The target is a tRNA (guanine(46)-N(7))-methyltransferase from Pedobacter.

Target sequence: MEQEITMIDNFSSDAAFDSLYSLRAQQLSSIHWTPIEVAKKAAAYLTGGPAGKNILDIGSGVGKFCIVGGHIFPDHIFHGVEQRKALIDEAIIAQNATNTPNVHFIHANFNELDMDKYDHIYFYNSFSENLFHYKPIDNLIDCSEAIYNEYLSLFYEILEDKPSGTRVATFHCDDNYIPPSYKRVQHVTGESLKLWIKQ

Starting binder: NEEARKFAKEVYLRDYGSGKEVAEALEKLYEIAKNSEGEDKELFKAYLEKVLYHAAQRFHKEGNMESFRKLAEKLEEVLQ

Here is the predicted structure of the unmutated complex.
């Protein structure tokens, strides 16, 4: 028997964490993967209040934010909603491999969720994939823009409806999609990770 | 090398004020990826792709998706 199975610390780097996933999953979601240090910072902010809060990742992909956050903050509950079944399947495999029982994945469109169940929100703007077709995909741009605008409008309405004290962390999200009822908590000029609190 | 890896990560973590600014950053990352080999090339291609996808929202906000598509086509040589 191998005297010690050398355990890769999947949380030590992006490369170590991303090795949990198949090459196909890495290709399918390469543009939506939260860097591990961003996930740590966002999770720390979203868990900064009382324990036991429910944190929702809208468009969770392969679940990297949720799994990193759940590992570091076991007294909070992380939920990821994702439409693509293949990405959900990869997220569950990675969850099992990292033993993060406080993490839950929801195979659904985020417009189907009861948002009252979730206290704080992480959002990595994955909606821009509806705008991006550098491979030759003709005639999709008009529908893609309509889908993009619809999802951002819904995101705005969800945030508007949350109670005072709601914490939001956004990554690569234009400030225009955050309602003026939210205040930027920490200003770091030019940083894509932004931290918000509802007034 | 370490400097290039640090640069690529900083480009990805940065919020750009215009399509032009993100396009300039993409051009630099493109040159790094083009001139790299092996695992480094795959790393820089991944960063290039990530930044390019997020640039789309900036160009969309500016009403200039035509320029975005031209930029994406130019960078496709490395992403292939």
């Amino acid at each position: 028997m191998e005297q010690e199975i050398t355990m890769i610390d999947n949380f030590s780097s992006d490369a170590a964490f991303d090795s949990l996933y198949s090459l196909r999953a890495q290709q399918l979601s390469s543009i939506h993967w939260t860097p591990i240090e961003v996930a740590k910072k966002a999770a720390a902010y979203l868990t900064g209040g009382p324990a036991g809060k429910n944190i929702l990742d809208i468009g969770s992909g392969v679940g990297k934010f949720c799994i990193v956050g759940g590992h570091i903050f076991p007294d909070h509950i992380f939920h990821g909603v994702e439409q693509r079944k293949a990405l959900i399947d990869e997220a569950i495999i990675a969850q099992n491999a990292t033993n993060t029982p406080n993490v839950h994945f929801i195979h659904a469109n985020f417009n189907e969720l009861d948002m009252d169940k979730y206290d704080h929100i992480y959002f990595y703007n994955s909606f821009s994939e509806n705008l991006f077709h550098y491979k030759p995909i003709d005639n999709l741009i008009d529908c893609s823009e309509a889908i993009y605008n619809e999802y951002l409008s819904l995101f705005y309405e969800i945030l508007e409806d949350k109670p005072s004290g709601t914490r939001v962390a956004t990554f690569h999200c234009d400030d225009n999609y955050i309602p003026p009822s939210y205040k930027r908590v920490q200003h770091v000029t030019g940083e894509s990770l932004k931290l918000w609190i509802k007034q | 090398n370490e400097e290039a890896r640090k640069f690529a990560k900083e480009v990805y973590l940065r919020d750009y004020g215009s399509g032009k600014e993100v396009a300039e950053a993409l051009e630099k990352l493109y040159e790094i990826a083009k001139n790299s080999e092996g695992e480094d090339k795959e790393l820089f291609k991944a960063y290039l792709e990530k930044v390019l996808y997020h640039a789309a929202q900036r160009f969309h906000k500016e009403g200039n998706m035509e320029s975005f598509r031209k930029l994406a086509e130019k960078l496709e040589e490395v992403l292939q």

All structures and outcomes here are computed by structure prediction, and none has been confirmed by experiment.

The first design makes the binder mutations R14→L and H60→N, and computed binding drops sharply. In the starting binder, loop residue R14 hydrogen-bonds through its backbone to the target's S192, while H60, on helix 3, rests against the target's L131, E145 and Y148. The smaller asparagine may cover that patch poorly, but the variant has no reliable placement in which to check. The starting binder remains the running best.

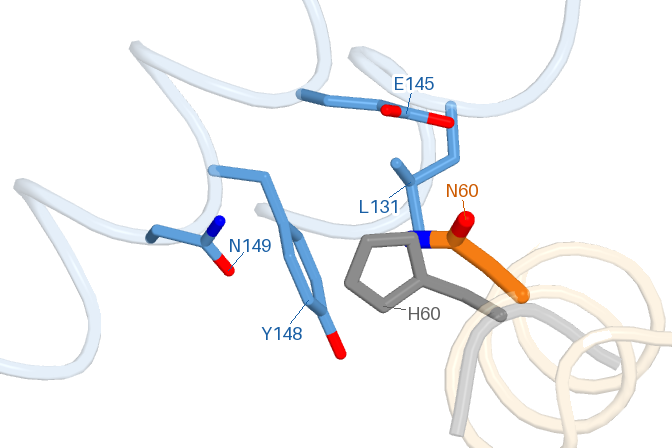
H60→N overlaid on the earlier pose near the target's L131, E145, Y148 and N149, with the old side chain gray, the new one orange and target residues blue. These views use one predicted model apiece and draw its polar contacts as dashes; a bond that most other predictions lack is treated as absent in the text.

Y12→R with R14→K gives a far poorer predicted binder, with no dependable binding geometry. Y12, on helix 1, lies against the target's P35, F171 and H172 and hydrogen-bonds to its Y124 and W33 backbone. R14→K keeps its charge, so the likelier problem is putting a flexible, charged arginine where an aromatic ring sat.

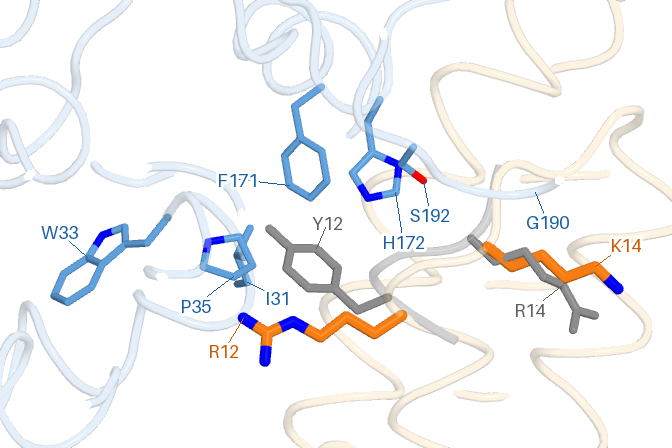
Y12→R and R14→K with the target's W33, P35, F171, H172 and S192.

Combining L13→Y, L52→Y and E76→M is predicted to be very damaging. On helix 1, the new Y13 touches the target's P35 instead of F171 and gives up the backbone-to-backbone hydrogen bond with S192. Neighboring Y12 also loses its packing against the target's H172. Y52 on helix 3 and M76 on helix 4 both reach the target's Y134, so the trouble may lie with crowding around position 13.

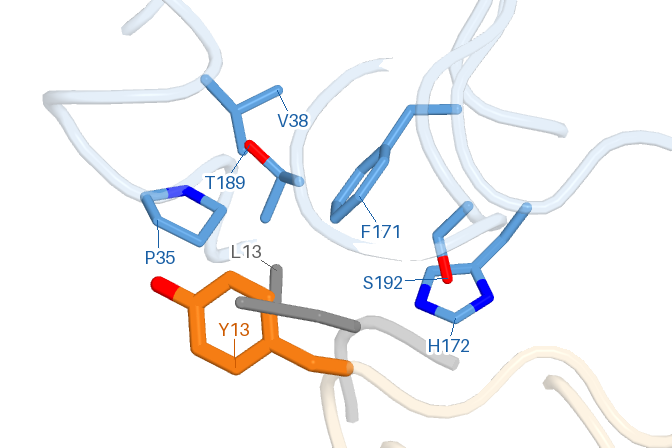
L13→Y among the target's P35, V38, F171, H172 and S192.

Next come Y12→R and A72→V, a pair strongly disfavored by the calculation. A72, on helix 4, only grazes the target's F132, and the variant yields no trustworthy complex. Y12→R has now done badly with different partners, which strengthens the suspicion that this site needs its ring.

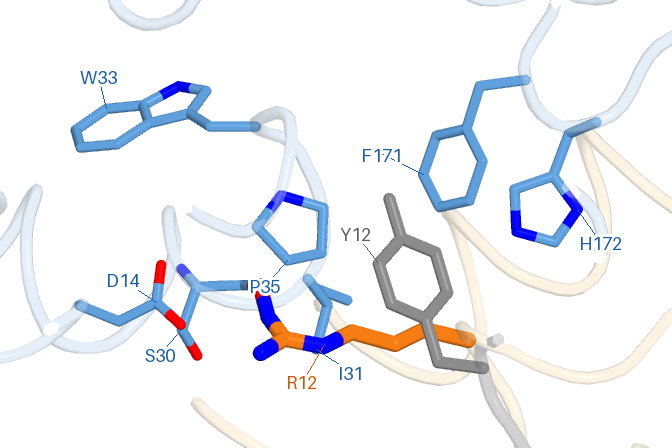
Y12→R with the target's I31, W33, P35, F171 and H172.

With Y12→F, D15→I and H60→Y, computed binding goes far down. Phenylalanine keeps the ring at position 12 but lacks the hydroxyl for hydrogen bonding. Isoleucine cannot replace the salt bridge from loop residue D15 to the target's K194, and tyrosine adds bulk at position 60. Any of these could matter, and no convincing arrangement emerges to separate them.

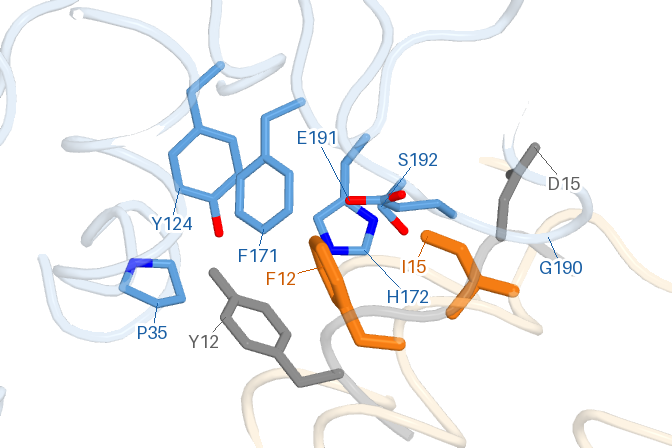
Y12→F and D15→I overlaid on the earlier pose, near the target's Y124, F171, H172, G190 and S192.

Q57→E and K61→E together are expected to hurt badly. Both sit on helix 3, where Q57 hydrogen-bonds to the target's N125 and H172 backbone, and K61 forms a salt bridge with the target's D174. The variant cannot be placed with confidence, plausibly because the added negative charges are repelled by that aspartate.

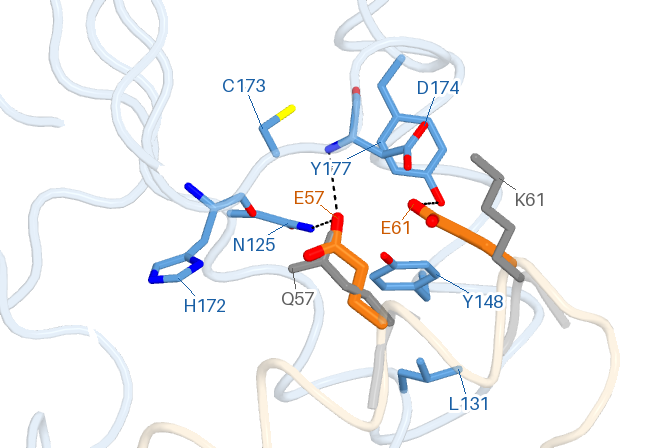
Q57→E and K61→E near the target's N125, H172, D174 and Y177.

The calculation heavily disfavors Y12→K with F68→V and finds no settled binding mode. Lysine removes the ring and hydroxyl at position 12, while valine shortens the helix 4 side chain that leans on the target's F132. Aromatic packing is probably sacrificed at both sites.

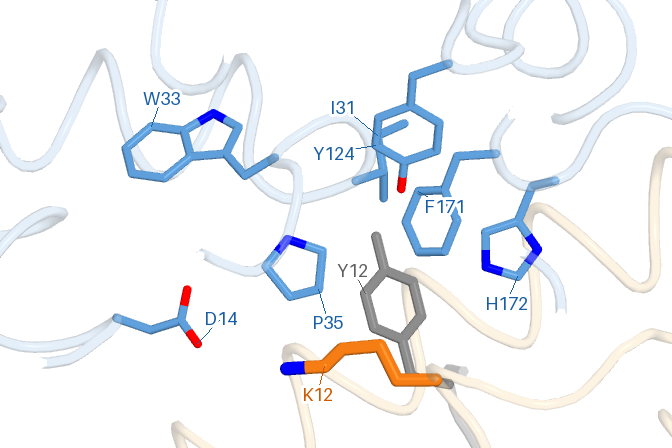
Y12→K overlaid on the earlier pose, among the target's W33, P35, Y124, F171 and H172.

A design carrying K50→R, F68→R and E76→M is a much poorer predicted binder. K50, on helix 3, touches the target's S30 and hydrogen-bonds to its backbone, and E76 lies against the target's Y134. The most drastic change in chemistry is F68→R, which brings a charge to the target's hydrophobic F132. That is only a suspect, since the modelled complex is too uncertain to read.

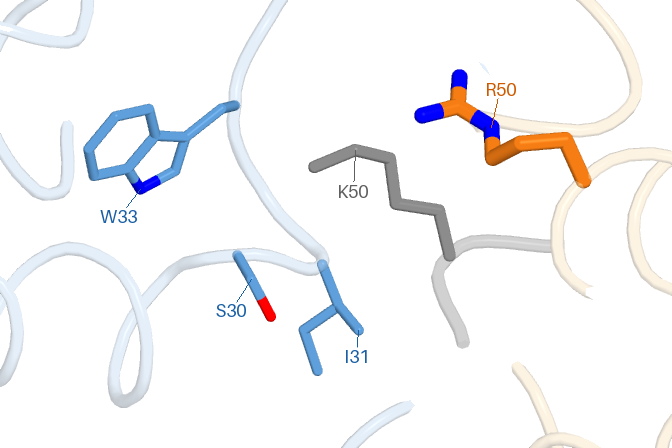
K50→R overlaid on the earlier pose beside the target's S30, I31 and W33.

H54→Q with Q57→V is predicted to be tolerated, with essentially no change. On helix 3, Q54 gives up histidine's contacts with the target's Y124, but stays against H172 and hydrogen-bonds to it. V57 trades glutamine's hydrogen bonds for packing against the target's S128, which suggests that position 57 need not be polar. With no gain, the starting binder is still the running best.

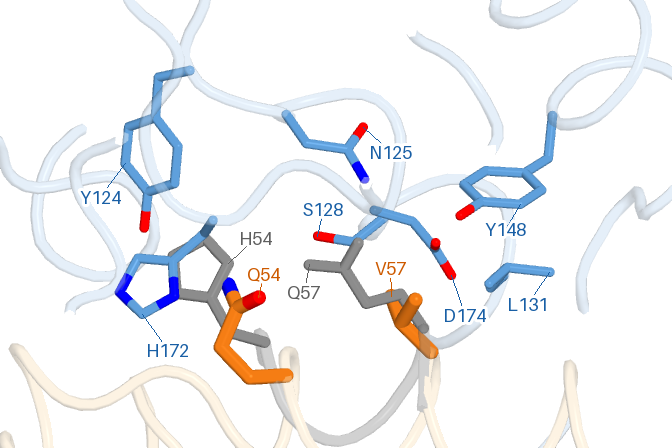
Q57→V and H54→Q with the target's Y124, N125, S128 and H172.

K9→R and K61→I make computed binding go up. On helix 1, position 9 switches its salt bridge from the target's E37 to the target's D14. I61 gives up the salt bridge with the target's D174, but still lies against that residue and now reaches Y177 too. Hydrophobic contact with the tyrosine ring may be worth more than the lost charge pair, although neither mutation is tested alone. Both are carried forward in the new running best.

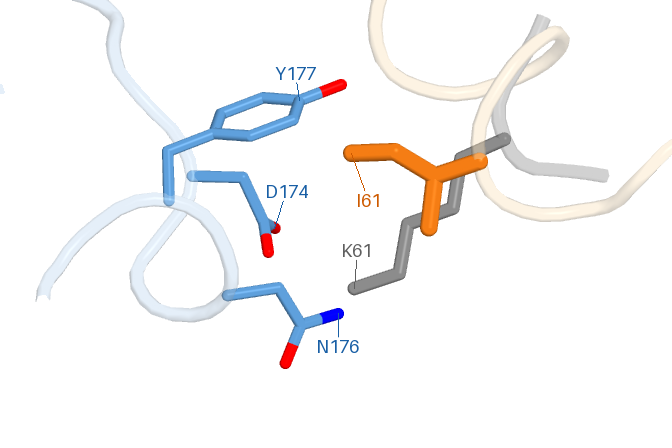
K61→I beside the target's D174, N176 and Y177.

Adding Y53→I and Q57→M is expected to help. I53, on helix 3, keeps the tyrosine's packing against the target's I31 and F132 and also fits against S128, while a hydrogen bond to the K135 backbone disappears. M57 replaces glutamine's hydrogen bonds with packing along the target's H172, C173 and D174, and stays in touch with Y177. Close nonpolar contact seems to suit this stretch, and methionine is flexible enough to follow its shape. This design becomes the running best.

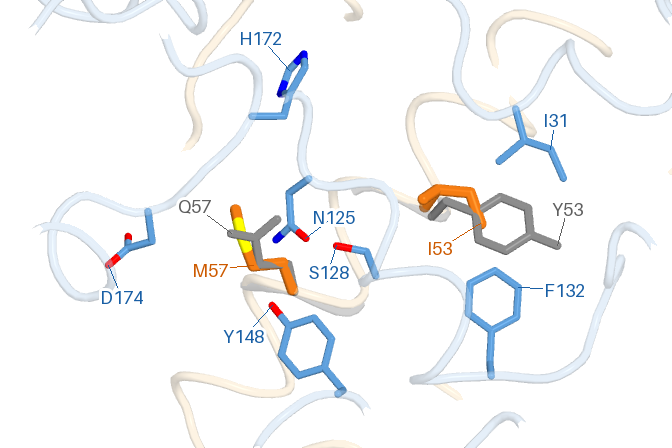
Q57→M and Y53→I with the target's I31, S128, F132, H172 and D174.

Y12→F, E49→W and F68→D send computed binding steeply down, leaving no credible complex. Position 12 again loses its hydroxyl. Tryptophan cannot keep the salt bridge that E49, on helix 3, makes with the target's K135 in the running best, and aspartate is a poor partner for the target's F132. The blame cannot be divided among them.

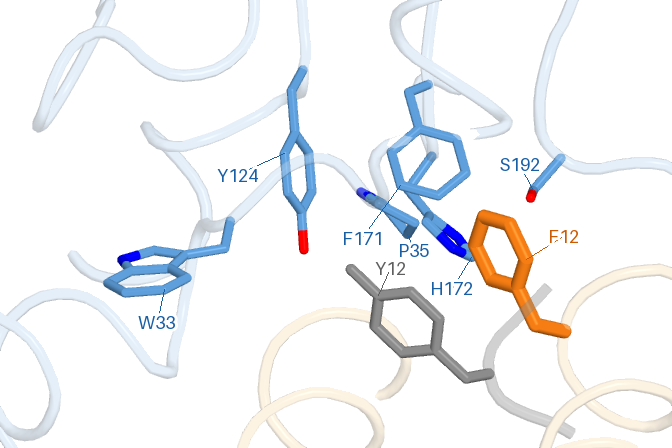
Y12→F overlaid on the earlier pose, near the target's W33, P35, Y124, F171 and H172.

R9→K paired with M57→F is predicted to be severely damaging. R9 only brushes the target's E37 in the running best, and lysine simply restores the starting residue, so attention falls on position 57. A rigid ring may not fit where methionine threads along the target's H172, C173 and D174, though the variant's placement is too doubtful to show a clash.

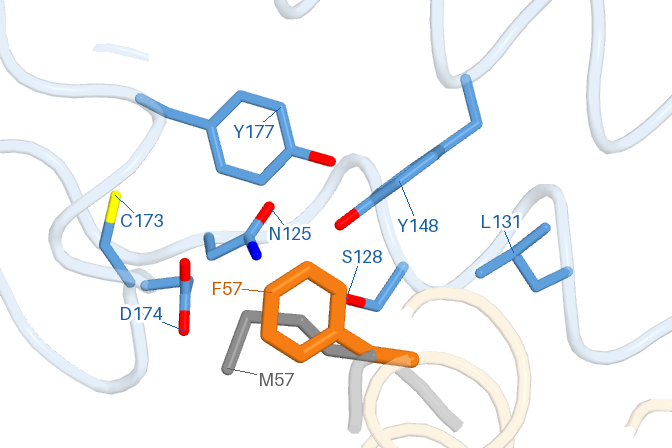
M57→F among the target's N125, S128, C173, D174 and Y177.

M57→L, F68→E and L79→T are strongly disfavored by the calculation. L57 leaves the target's H172, C173, D174 and Y177 and touches F132 instead, while the binder's I53 loses hold of S128 and F132. On helix 4, E68 still meets the target's F132, now with a charged side chain, and T79 stays on Y134. Helix 3 appears to have shifted, which could reflect the branched leucine or the loss of F68's ring.

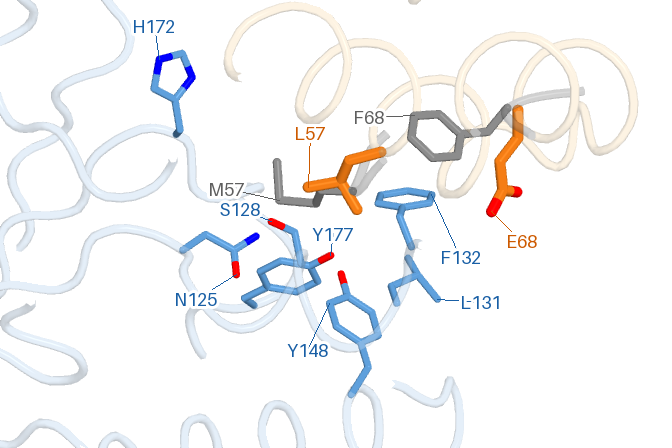
M57→L and F68→E with the target's S128, F132, H172 and Y177.

D15→I with L79→P yields a far weaker predicted binder whose position on the target is unresolved. Isoleucine again removes the charge that pairs with the target's K194. Proline replaces a leucine that touches the target's Y134 and may also distort the end of helix 4.

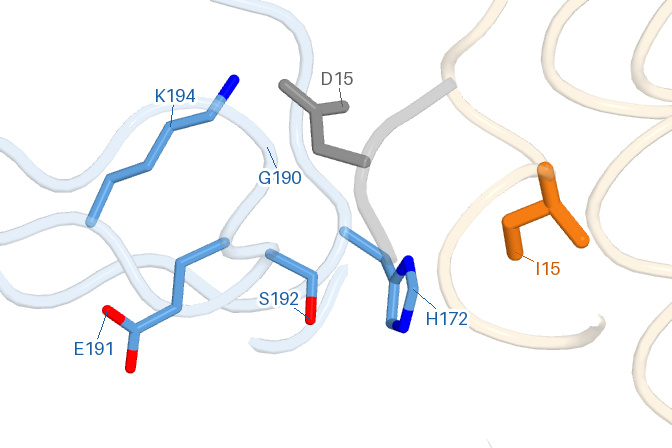
D15→I overlaid on the earlier pose, near the target's G190, E191, S192 and K194.

The combination of R9→K, K50→A and H54→Y is predicted to be advantageous. K9 forms a salt bridge with the target's D14. A50 largely withdraws from the target's S30 and I31, and Y54 lies against the target's H172 without the histidine's hydrogen bonds to it and Y124. Elsewhere, the binder's Y12 regains packing against H172 and its R58 meets the target's D174.

Trimming position 50 may make room for the larger ring a helical turn away, but some contacts are also lost, including E49's salt bridge, and the cause of the gain is uncertain. All three mutations enter the running best. The presence of R9→K here also points to M57→F as the problem in their earlier pairing.

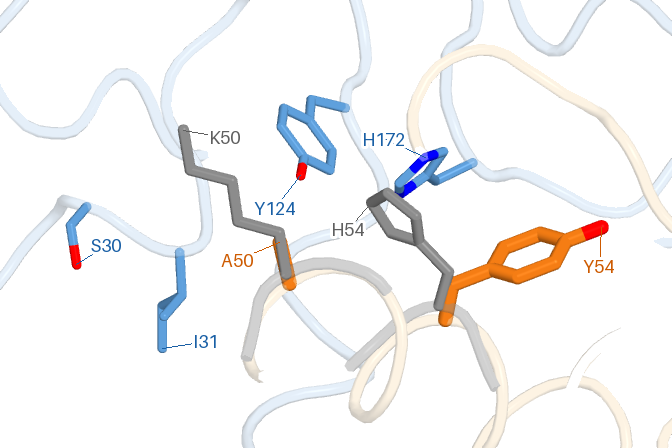
K50→A and H54→Y with the target's S30, I31, Y124 and H172.

With Y54→H, H60→F and I61→K, computed binding falls a long way. H54 recovers its hydrogen bond to the target's Y124, and K61 its salt bridge with D174. F60 keeps the histidine's packing and adds the target's N149, but cannot hydrogen-bond to E145. Meanwhile, both positions 57 and 61 lose contact with the target's Y177. The restored polar contacts apparently fail to make up for these losses, and the running best stands.

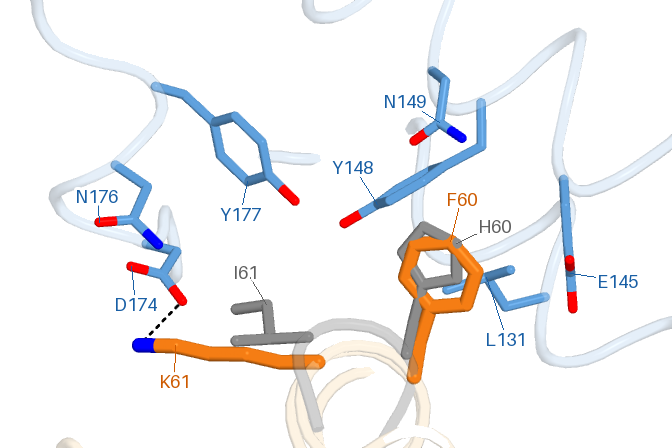
H60→F and I61→K with the target's L131, E145, Y148, N149, D174 and Y177.

The best design overall carries K50→A, Y53→I, H54→Y, Q57→M and K61→I, all on helix 3, with position 9 back at lysine. It is a far better predicted binder than the start, and its interface is modelled with confidence.

Final binder: NEEARKFAKEVYLRDYGSGKEVAEALEKLYEIAKNSEGEDKELFKAYLEAVLIYAAMRFHIEGNMESFRKLAEKLEEVLQ

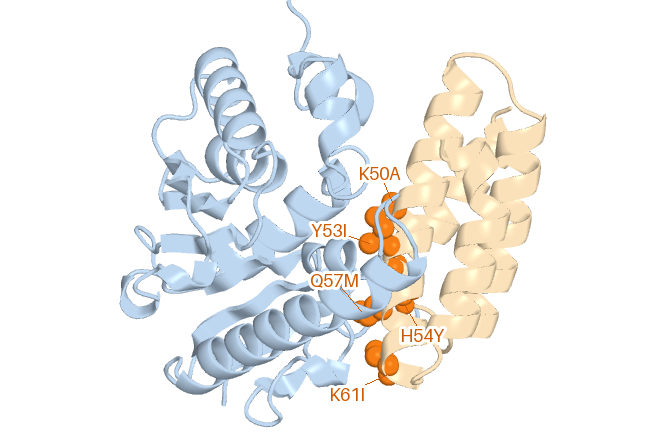
The final complex, with the target pale blue, the binder pale orange and side chains that differ from the start shown as orange spheres.

For this target, the predictions favor keeping the anchor formed by binder helix 1 and the loop after it. Y12 supplies a ring for the target's P35, F171 and H172, plus hydrogen bonds to Y124 and the W33 backbone. L13 lies against the target's F171 and pairs with the S192 backbone, while D15 offers a negative charge to the target's K194.

Along helix 3, the predictions favor mostly nonpolar side chains of the right shape: a small A50, I53 against the target's I31 and F132, an aromatic Y54 on H172, a flexible M57 along H172 to D174, and I61 reaching Y177. Some polarity remains, with the binder's H60 hydrogen-bonding to the target's E145 and its R58 pairing with D174. L52 and F68 give the target's F132 hydrophobic partners.

The calculation disfavors every design that replaces Y12, L13, D15, H60 or F68, as well as those with glutamates at 57 and 61, or phenylalanine or leucine at 57. Because the mutations always come in groups, these are patterns to avoid rather than proven effects of single residues.